The target is a DUF7793 domain-containing protein from Flavobacterium.

Target sequence: MIFYENELFILSISNSIVSLEFKSKTIINLSAAQNSVATRLQLQAKNIYPLFLDMRGVTDSDKAGRDYLAQYGFMLTKAVVIVVNPGVSSVITSFYLKRYTAEVPVKVFTEKLKAMEFLNTFI

Starting binder sequence: MKTENEKLDELADRLQRKVRAAGGGDPLAVFTRDELRAVLAEAEEEDDARPAFIARVRAELRRQ

Here is the predicted structure of the unmutated complex.
């Protein structure tokens, strides 16, 4: 198991899945986006994993951060699940994701167990 | 001319600002009718259907 933690997020690689969890009250700006991607890619060491992305702690984002994630956020992944808070957050996330031309499956969930169940099919 | 995706980004930005301003309150109460319709259309198209959320959006549309 590989583990990394800073003020903004927790990254881990376990059971052939890379998990990224943003901490409470995180704002996704360019710096946060760059840091999360760079750290994840470094830990993956060129290996490709399904990505479990828990965004329930994120309270805001700006265009620069979102643009960076749209371009680089899913590098070295086989599939992505994004866990968000239920209700409006799910719809807002879906609106942002429509501009992403995914080469891998990307799905939004409001339940962590259902997200992991889907993602385990890509190991 | 803005693309459909750029329009959706701008809509998402407006909704996100309203959610932030609601500060834990009910964000649907501060959406316009057009915003509620867009949210409803998207929620109804999502694979992970959420009937309780859809009912809340419809109820707010009726209230306004």
């Amino acid at each position: 198991m590989i583990f990394y933690e800073n003020e903004l997020f927790i990254l881990s690689i376990s059971n052939s899945i890379v998990s990224l969890e943003f901490k409470s009250k995180t704002i996704i700006n360019l710096s946060a986006a760059q840091n999360s991607v760079a750290t994840r890619l470094q830990l993956q060491a060129k290996n490709i994993y399904p990505l479990f992305l828990d965004m329930r702690g994120v309270t805001d984002s700006d265009k620069a951060g979102r643009d960076y994630l749209a371009q680089y956020g899913f590098m070295l992944t086989k599939a992505v699940v994004i866990v968000v808070n239920p209700g409006v957050s799910s719809v807002i996330t879906s609106f942002y994701l429509k501009r992403y031309t995914a080469e891998v499956p990307v799905k939004v969930f409001t339940e962590k167990l259902k997200a992991m169940e889907f993602l385990n099919t890509f190991i | 001319m803005k693309t459909e995706n750029e329009k959706l980004d701008e809509l998402a930005d407006r909704l996100q600002r309203k959610v932030r301003a609601a500060g834990g309150g009910d964000p649907l109460a501060v959406f316009t009718r057009d915003e509620l319709r867009a949210v409803l259309a998207e929620a109804e198209e999502e694979d992970d259907a959420r009937p309780a959320f859809i009912a809340r959006v419809r109820a707010e549309l009726r209230r306004q």

All structures and binding effects described here are computed, not measured.

## Variant 1: position 15

Should Leu15→Phe in the starting binder be considered a gain-of-binding variant?

Result: No, it is predicted to lose a great deal of binding. Both side chains rest against target Ile92 and Phe95, so the contacts alone don't explain the drop. The larger, rigid ring may fit this hydrophobic spot poorly. The starting binder remains the working design.

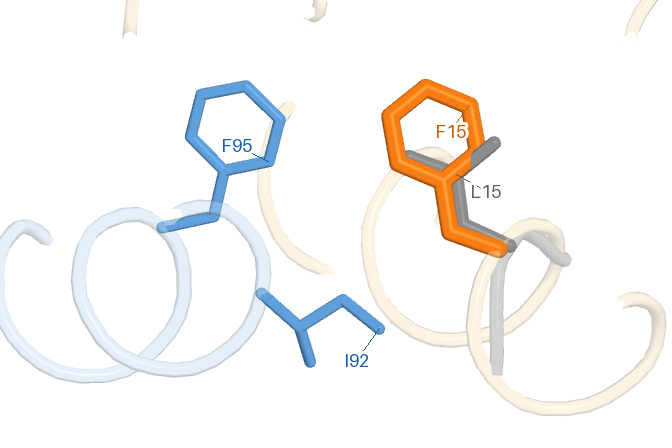
Leu15→Phe beside target Ile92 and Phe95, with the old side chain gray, the new one orange and target residues blue. These views use one predicted model apiece and draw its polar contacts as dashes; the description keeps to bonds found in a majority of the models.

## Variant 2: positions 20, 31 and 42

Does the binder bind better with Arg20→Phe + Phe31→Leu + Glu42→Arg?

Result: No, far worse in the prediction. Originally, Arg20 pairs with target Asp60, Phe31 touches target Val88, and Glu42 lies across target Val91, Ser94 and Phe95 while forming a salt bridge with Lys98. The variant cannot be placed reliably. Repulsion between Arg42 and that lysine is plausible, but untested on its own.

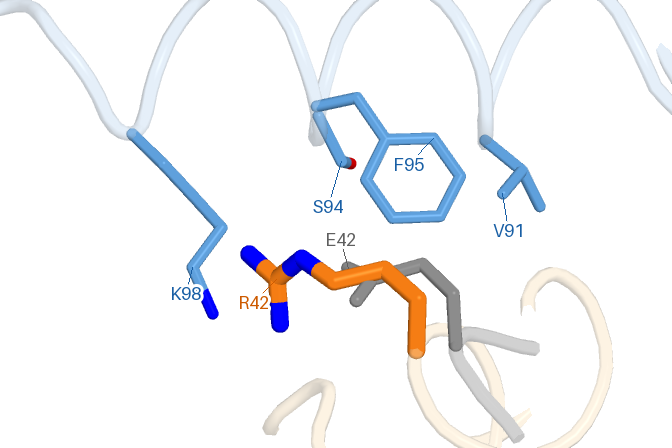
Glu42→Arg with target Val91, Ser94, Phe95 and Lys98.

## Variant 3: positions 11, 42 and 46

If the binder carried Leu11→His + Glu42→Lys + Glu46→Asp, would binding get stronger?

Result: No, it is expected to weaken sharply, and the binding geometry becomes uncertain. The mutations make the contact with target Phe95 more polar, reverse the charge facing target Lys98, and shorten the side chain that hydrogen-bonds to target Ser94. Any of these could contribute.

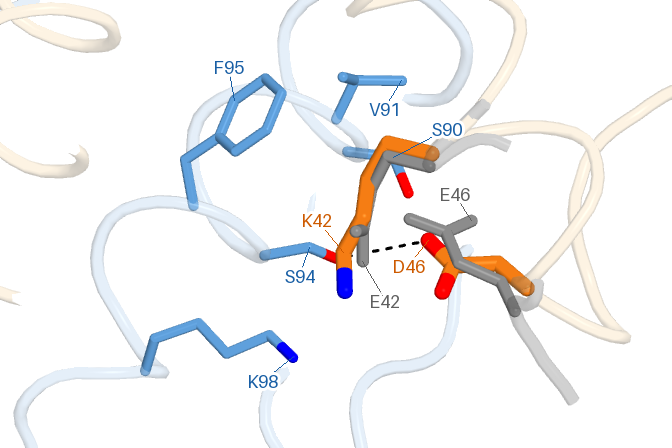
Glu42→Lys + Glu46→Asp near target Ser90, Ser94, Phe95 and Lys98.

## Variant 4: position 5

Up, down or flat: how does Asn5→Glu affect binding?

Result: Flat, as modelled. Glutamate leans against target Arg99 as asparagine does, without forming a salt bridge. Elsewhere, binder Asp47 reaches target Lys107, while binder Arg50 loses its hydrogen bond to the backbone of target Gly87. The mutation is not kept.

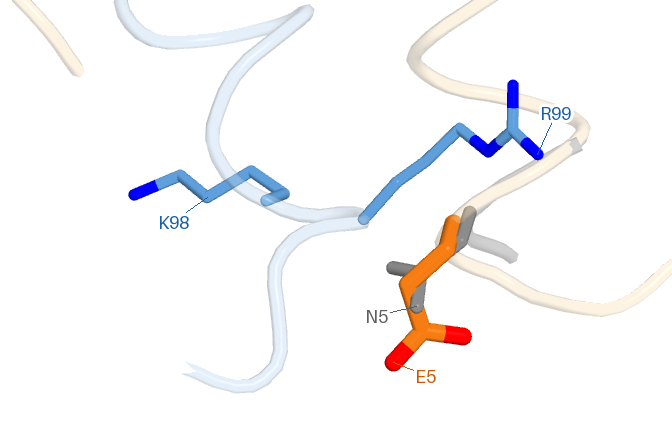
Asn5→Glu beside target Lys98 and Arg99.

## Variant 5: positions 8, 28 and 42

Does Leu8→Arg + Leu28→Phe + Glu42→Pro improve or worsen binding?

Result: It greatly worsens predicted binding, leaving no dependable model of the complex. Leu8 normally sits against target Phe95 and Lys98, while Leu28 only grazes target Val88. Arginine may repel the lysine, and proline both removes the Glu42 salt bridge and could distort the binder's second helix.

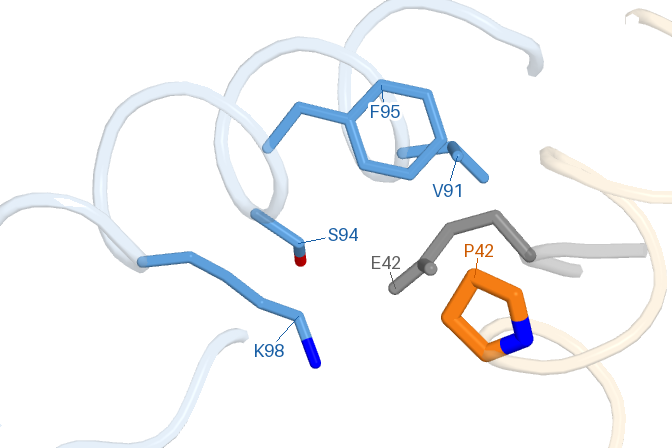
Glu42→Pro with target Val91, Ser94, Phe95 and Lys98.

## Variant 6: positions 5, 16 and 53

Is Asn5→Asp + Gln16→Ile + Phe53→Ala a gain-of-binding variant?

Result: No, the computed loss is large, and where the binder sits is unclear. Beforehand, Asn5 meets target Arg99, Gln16 brushes target Thr59, Asp60, Ile92 and Tyr96, and Phe53 covers target Gly87 and Val88. Removing that ring may cost hydrophobic contact, though the mutations' effects cannot be separated.

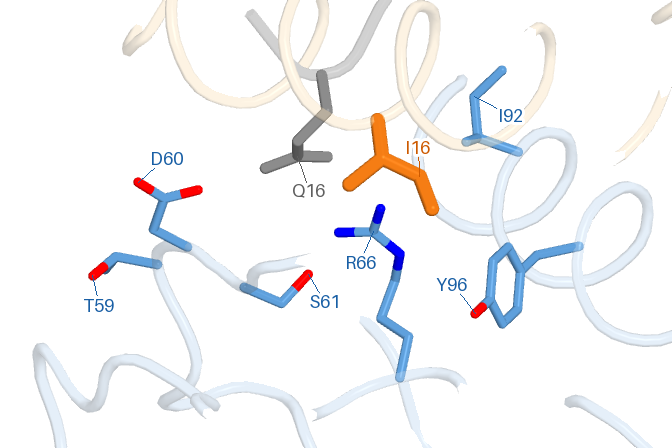
Gln16→Ile near target Thr59, Asp60, Ile92 and Tyr96.

## Variant 7: position 46

Does the binder bind better with Glu46→Val?

Result: No, predicted binding is about the same. This loop position trades a hydrogen bond to target Ser94 for contact with target Ser90. Binder Arg50 loses its hydrogen bonds, but binder Glu42 picks up Ser94, Glu45 pairs with target Lys98, and Val19 reaches target Val88. These changes may offset one another. Glu46 stays.

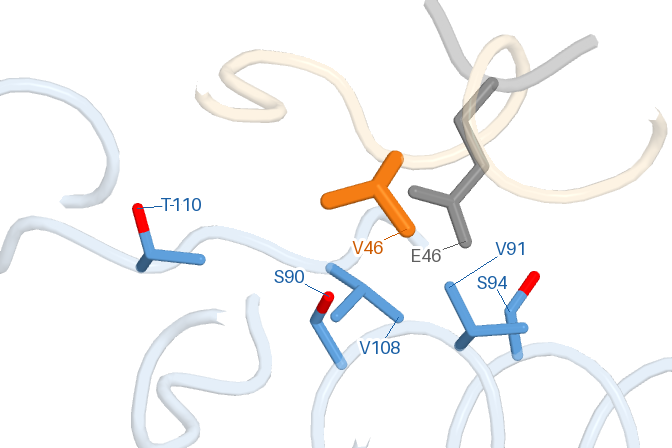
Glu46→Val near target Ser90, Val91 and Ser94.

## Variant 8: position 53

Would Phe53→His strengthen binding?

Result: No, it would be expected to weaken it. Histidine, in the binder's third helix, keeps target Gly87 but loses Val88. Binder Arg50 also loses its hydrogen bonds, but that happens in variant 7 without a net cost. The smaller, more polar ring is therefore the likelier cause.

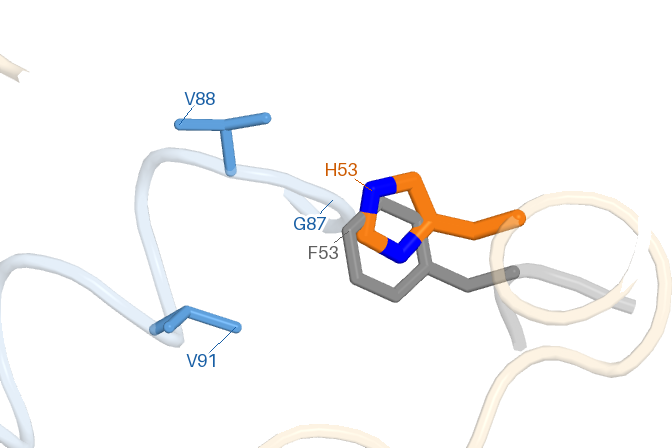
Phe53→His beside target Gly87, Val88 and Val91.

## Variant 9: positions 8, 31 and 50

Does Leu8→Ile + Phe31→Tyr + Arg50→Phe send binding up, send it down or leave it flat?

Result: Far down, in the prediction. The binder shifts on the target. Position 8 moves from target Phe95 and Lys98 to Tyr96 and Arg99, while Tyr31 retains Val88. Position 50 exchanges hydrogen bonds to target Gly87 and Ser90 for contact with Val84, Phe95, Val108 and Thr110. The new contacts apparently cannot make up for disturbing the first helix, where binder Asp9 loses target Arg99 and Leu11 loses Phe95.

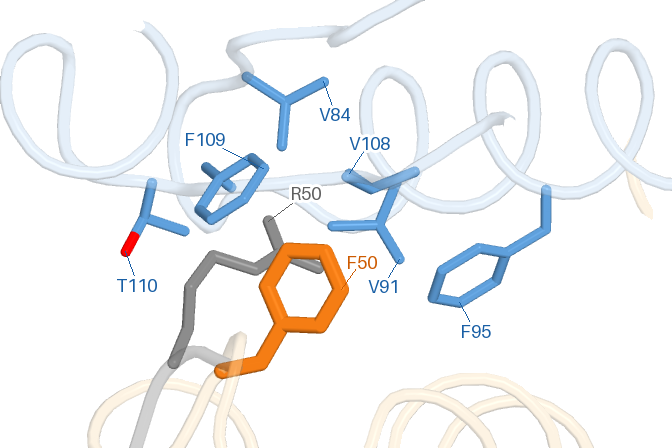
Arg50→Phe near target Val84, Phe95, Val108 and Thr110, with the old binder laid onto the new pose.

## Variant 10: positions 12, 22 and 37

Does Ala12→Gly + Ala22→Val + Arg37→Glu improve or worsen binding?

Result: It improves predicted binding, and this variant becomes the working design. Ala12's contacts with target Phe95 and Tyr96 give way to a hydrogen bond from the glycine backbone to Tyr96. Positions 22 and 37 make no lasting target contact before or after. Binder Asp9 gains a salt bridge to target Arg66, Asn5 reaches Lys98, and Asp47 reaches Lys107. Glycine may let the helix settle closer, but the credit belongs to the set.

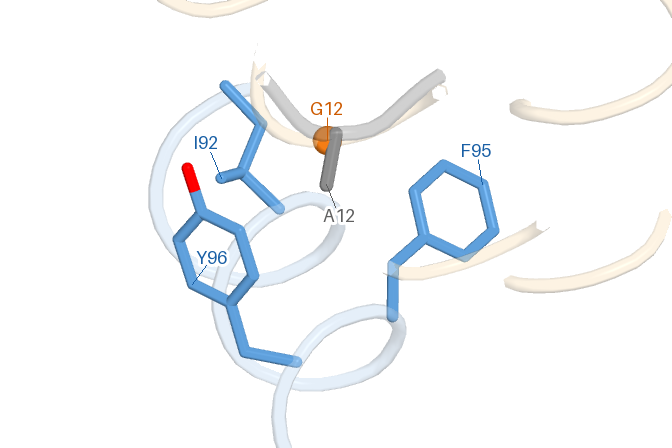
Ala12→Gly beside target Ile92, Phe95 and Tyr96.

## Variant 11: positions 8, 13 and 42

Should Leu8→Val + Asp13→Phe + Glu42→Tyr count as a gain-of-binding variant?

Result: No, it is modelled to lose heavily against the working design. Val8 keeps target Phe95 but swaps Lys98 for Arg99. Phe13 lies against target Arg66 and Tyr42 against Phe95 and Lys98, but neither can form the salt bridge it replaces. Binder Asp9 also loses its pairing with target Arg99. Aromatic bulk seems a poor substitute for matched charges here.

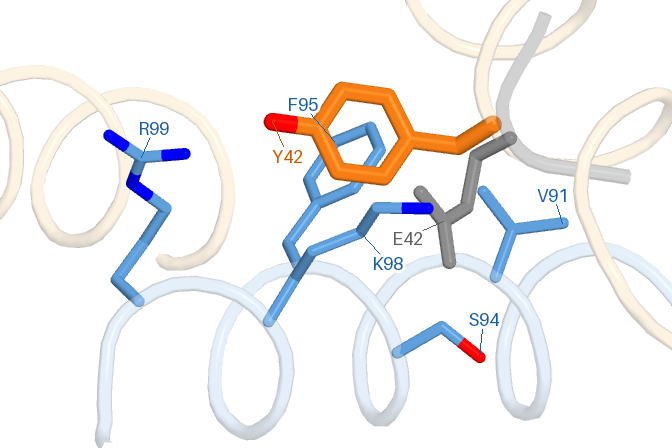
Glu42→Tyr near target Val91, Ser94, Phe95 and Lys98.

## Variant 12: positions 42, 46 and 48

Does the binder bind better with Glu42→Phe + Glu46→Ala + Asp48→Ile?

Result: No, much worse by prediction. Phe42 touches target Phe95 and Lys98 but gives up Val91, Ser94 and the salt bridge. Ala46 cannot keep the hydrogen bond to target Ser94. Ile48 settles against target Ser90 and Val108, where aspartate only skimmed Val108 to Thr110. Losing Glu42 is a recurring suspect, though never an isolated one.

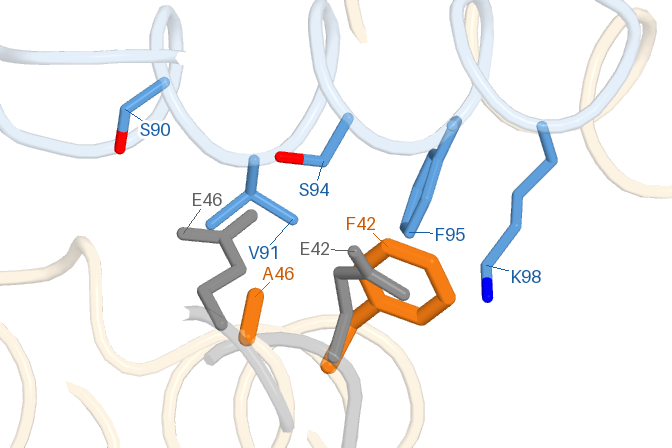
Glu42→Phe + Glu46→Ala near target Ser90, Ser94, Phe95 and Lys98.

## Variant 13: position 29

If the binder carried Ala29→Pro, would binding get stronger?

Result: Yes, it is predicted to, and Pro29 joins the working design. Neither residue has a steady partner on the target, and binder Glu46 loses its hydrogen bond to target Ser94, so contacts don't explain the gain. Proline may stiffen this loop in a useful shape.

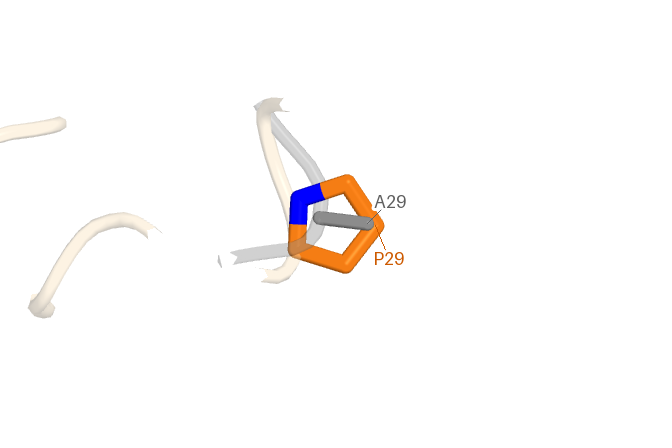
Ala29→Pro, with no target residue close enough to be drawn.

## Variant 14: positions 20, 46 and 50

Up, down or flat: how does Arg20→Phe + Glu46→Gln + Arg50→Met affect binding?

Result: Up, as computed, and all three mutations enter the working design. Phe20 rests against target Asp60, while binder Arg17 takes over the salt bridge. Gln46 keeps a hydrogen bond to target Ser90 and adds bonds to its backbone and to Ser94, as suits an amide that both donates and accepts. Met50 replaces a hydrogen bond to Ser90 with close contact along target Pro86 and Ser90. Binder Asp48 also engages target Phe109 and Thr110. Arg20→Phe appears in variant 2 as well, a reminder that a group's outcome is no verdict on each member.

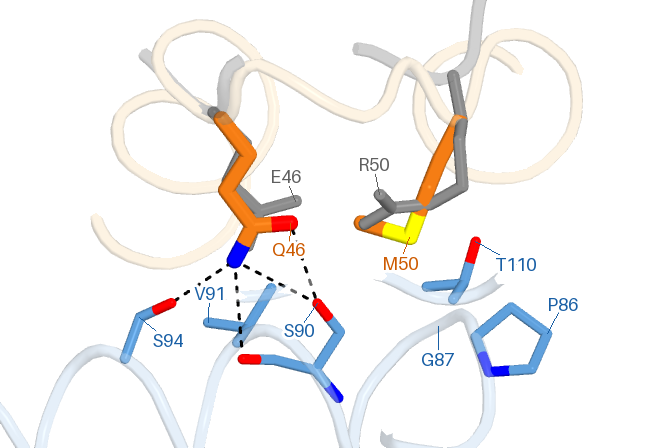
Arg50→Met + Glu46→Gln near target Pro86, Ser90 and Ser94.

## Variant 15: position 16

Does Gln16→Leu improve or worsen binding?

Result: It worsens modelled binding, so Gln16 stays. Leucine keeps the contact with target Ile92 and adds one with Asp60. Placing a nonpolar group against that charged side chain may cost more than the contact returns.

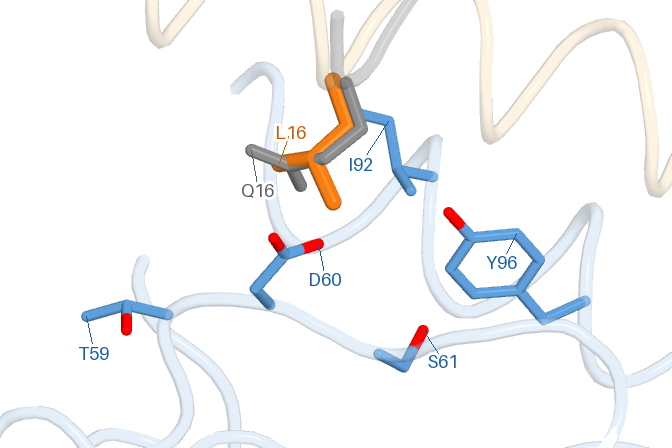
Gln16→Leu near target Asp60, Ile92 and Tyr96.

## Variant 16: positions 9, 16 and 17

Is Asp9→Glu + Gln16→His + Arg17→Glu a gain-of-binding variant?

Result: No, a large loss is predicted. Glu9 keeps target Tyr96 and Arg99, but swaps Arg66 for Lys63 and approaches the like-charged Asp67. His16 leaves target Ile92 to hydrogen-bond with Asp60, Ser61 and Arg66. Glu17 loses the salt bridge to target Asp60. The poorer charge matching may outweigh the new bonds.

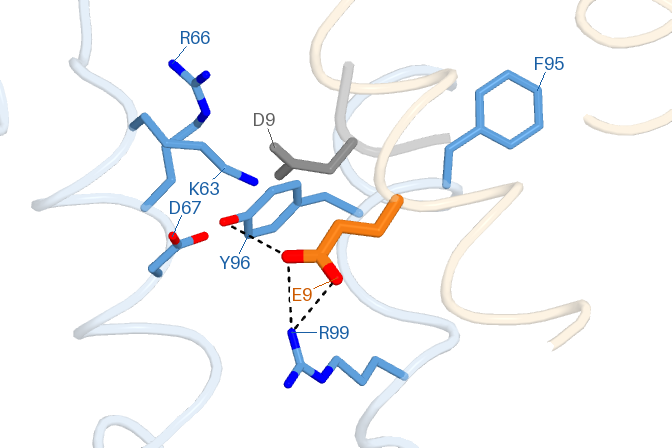
Asp9→Glu near target Lys63, Arg66, Asp67 and Arg99.

## What the predictions favor

The best design is variant 14, which carries Ala12→Gly + Arg20→Phe + Ala22→Val + Ala29→Pro + Arg37→Glu + Glu46→Gln + Arg50→Met. It is predicted to bind far better than the starting binder, with a confidently modelled interface.

Final binder sequence: MKTENEKLDELGDRLQRKVFAVGGGDPLPVFTRDELEAVLAEAEEQDDAMPAFIARVRAELRRQ

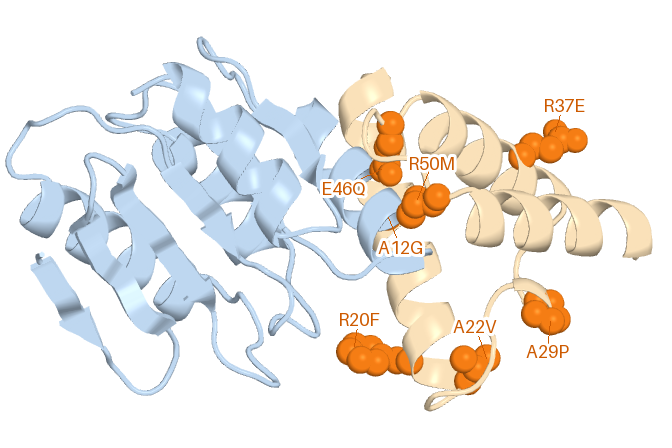
The final complex, with the target pale blue, the binder pale orange and side chains that differ from the start as orange spheres.

The predictions favor a closely fitted hydrophobic center. Binder Leu8, Leu11 and Leu15 gather around target Phe95, Val39 meets Val91, and Phe31 and Phe53 cover Val88. Enlarging Leu15 or making Phe53 more polar each lowers predicted binding.

Around this center, they favor complementary charges: binder Asp9 and Asp13 for target Arg66, Asp9 also for Arg99, Glu42 for Lys98, Asp47 for Lys107, and Arg17 for Asp60. Every variant that replaces Glu42 fares far worse, although each carries other mutations too.

Proline at binder position 29 helps on its own. Other choices are supported only within their groups, including Gly12 beside target Tyr96, a hydrogen-bonding Gln46 at target Ser90 and Ser94, and a flexible, nonpolar Met50 at target Pro86.

The predictions argue against leucine at binder position 16, like charges placed close together, and trading salt bridges for bulk when no neighbor can take over the pairing.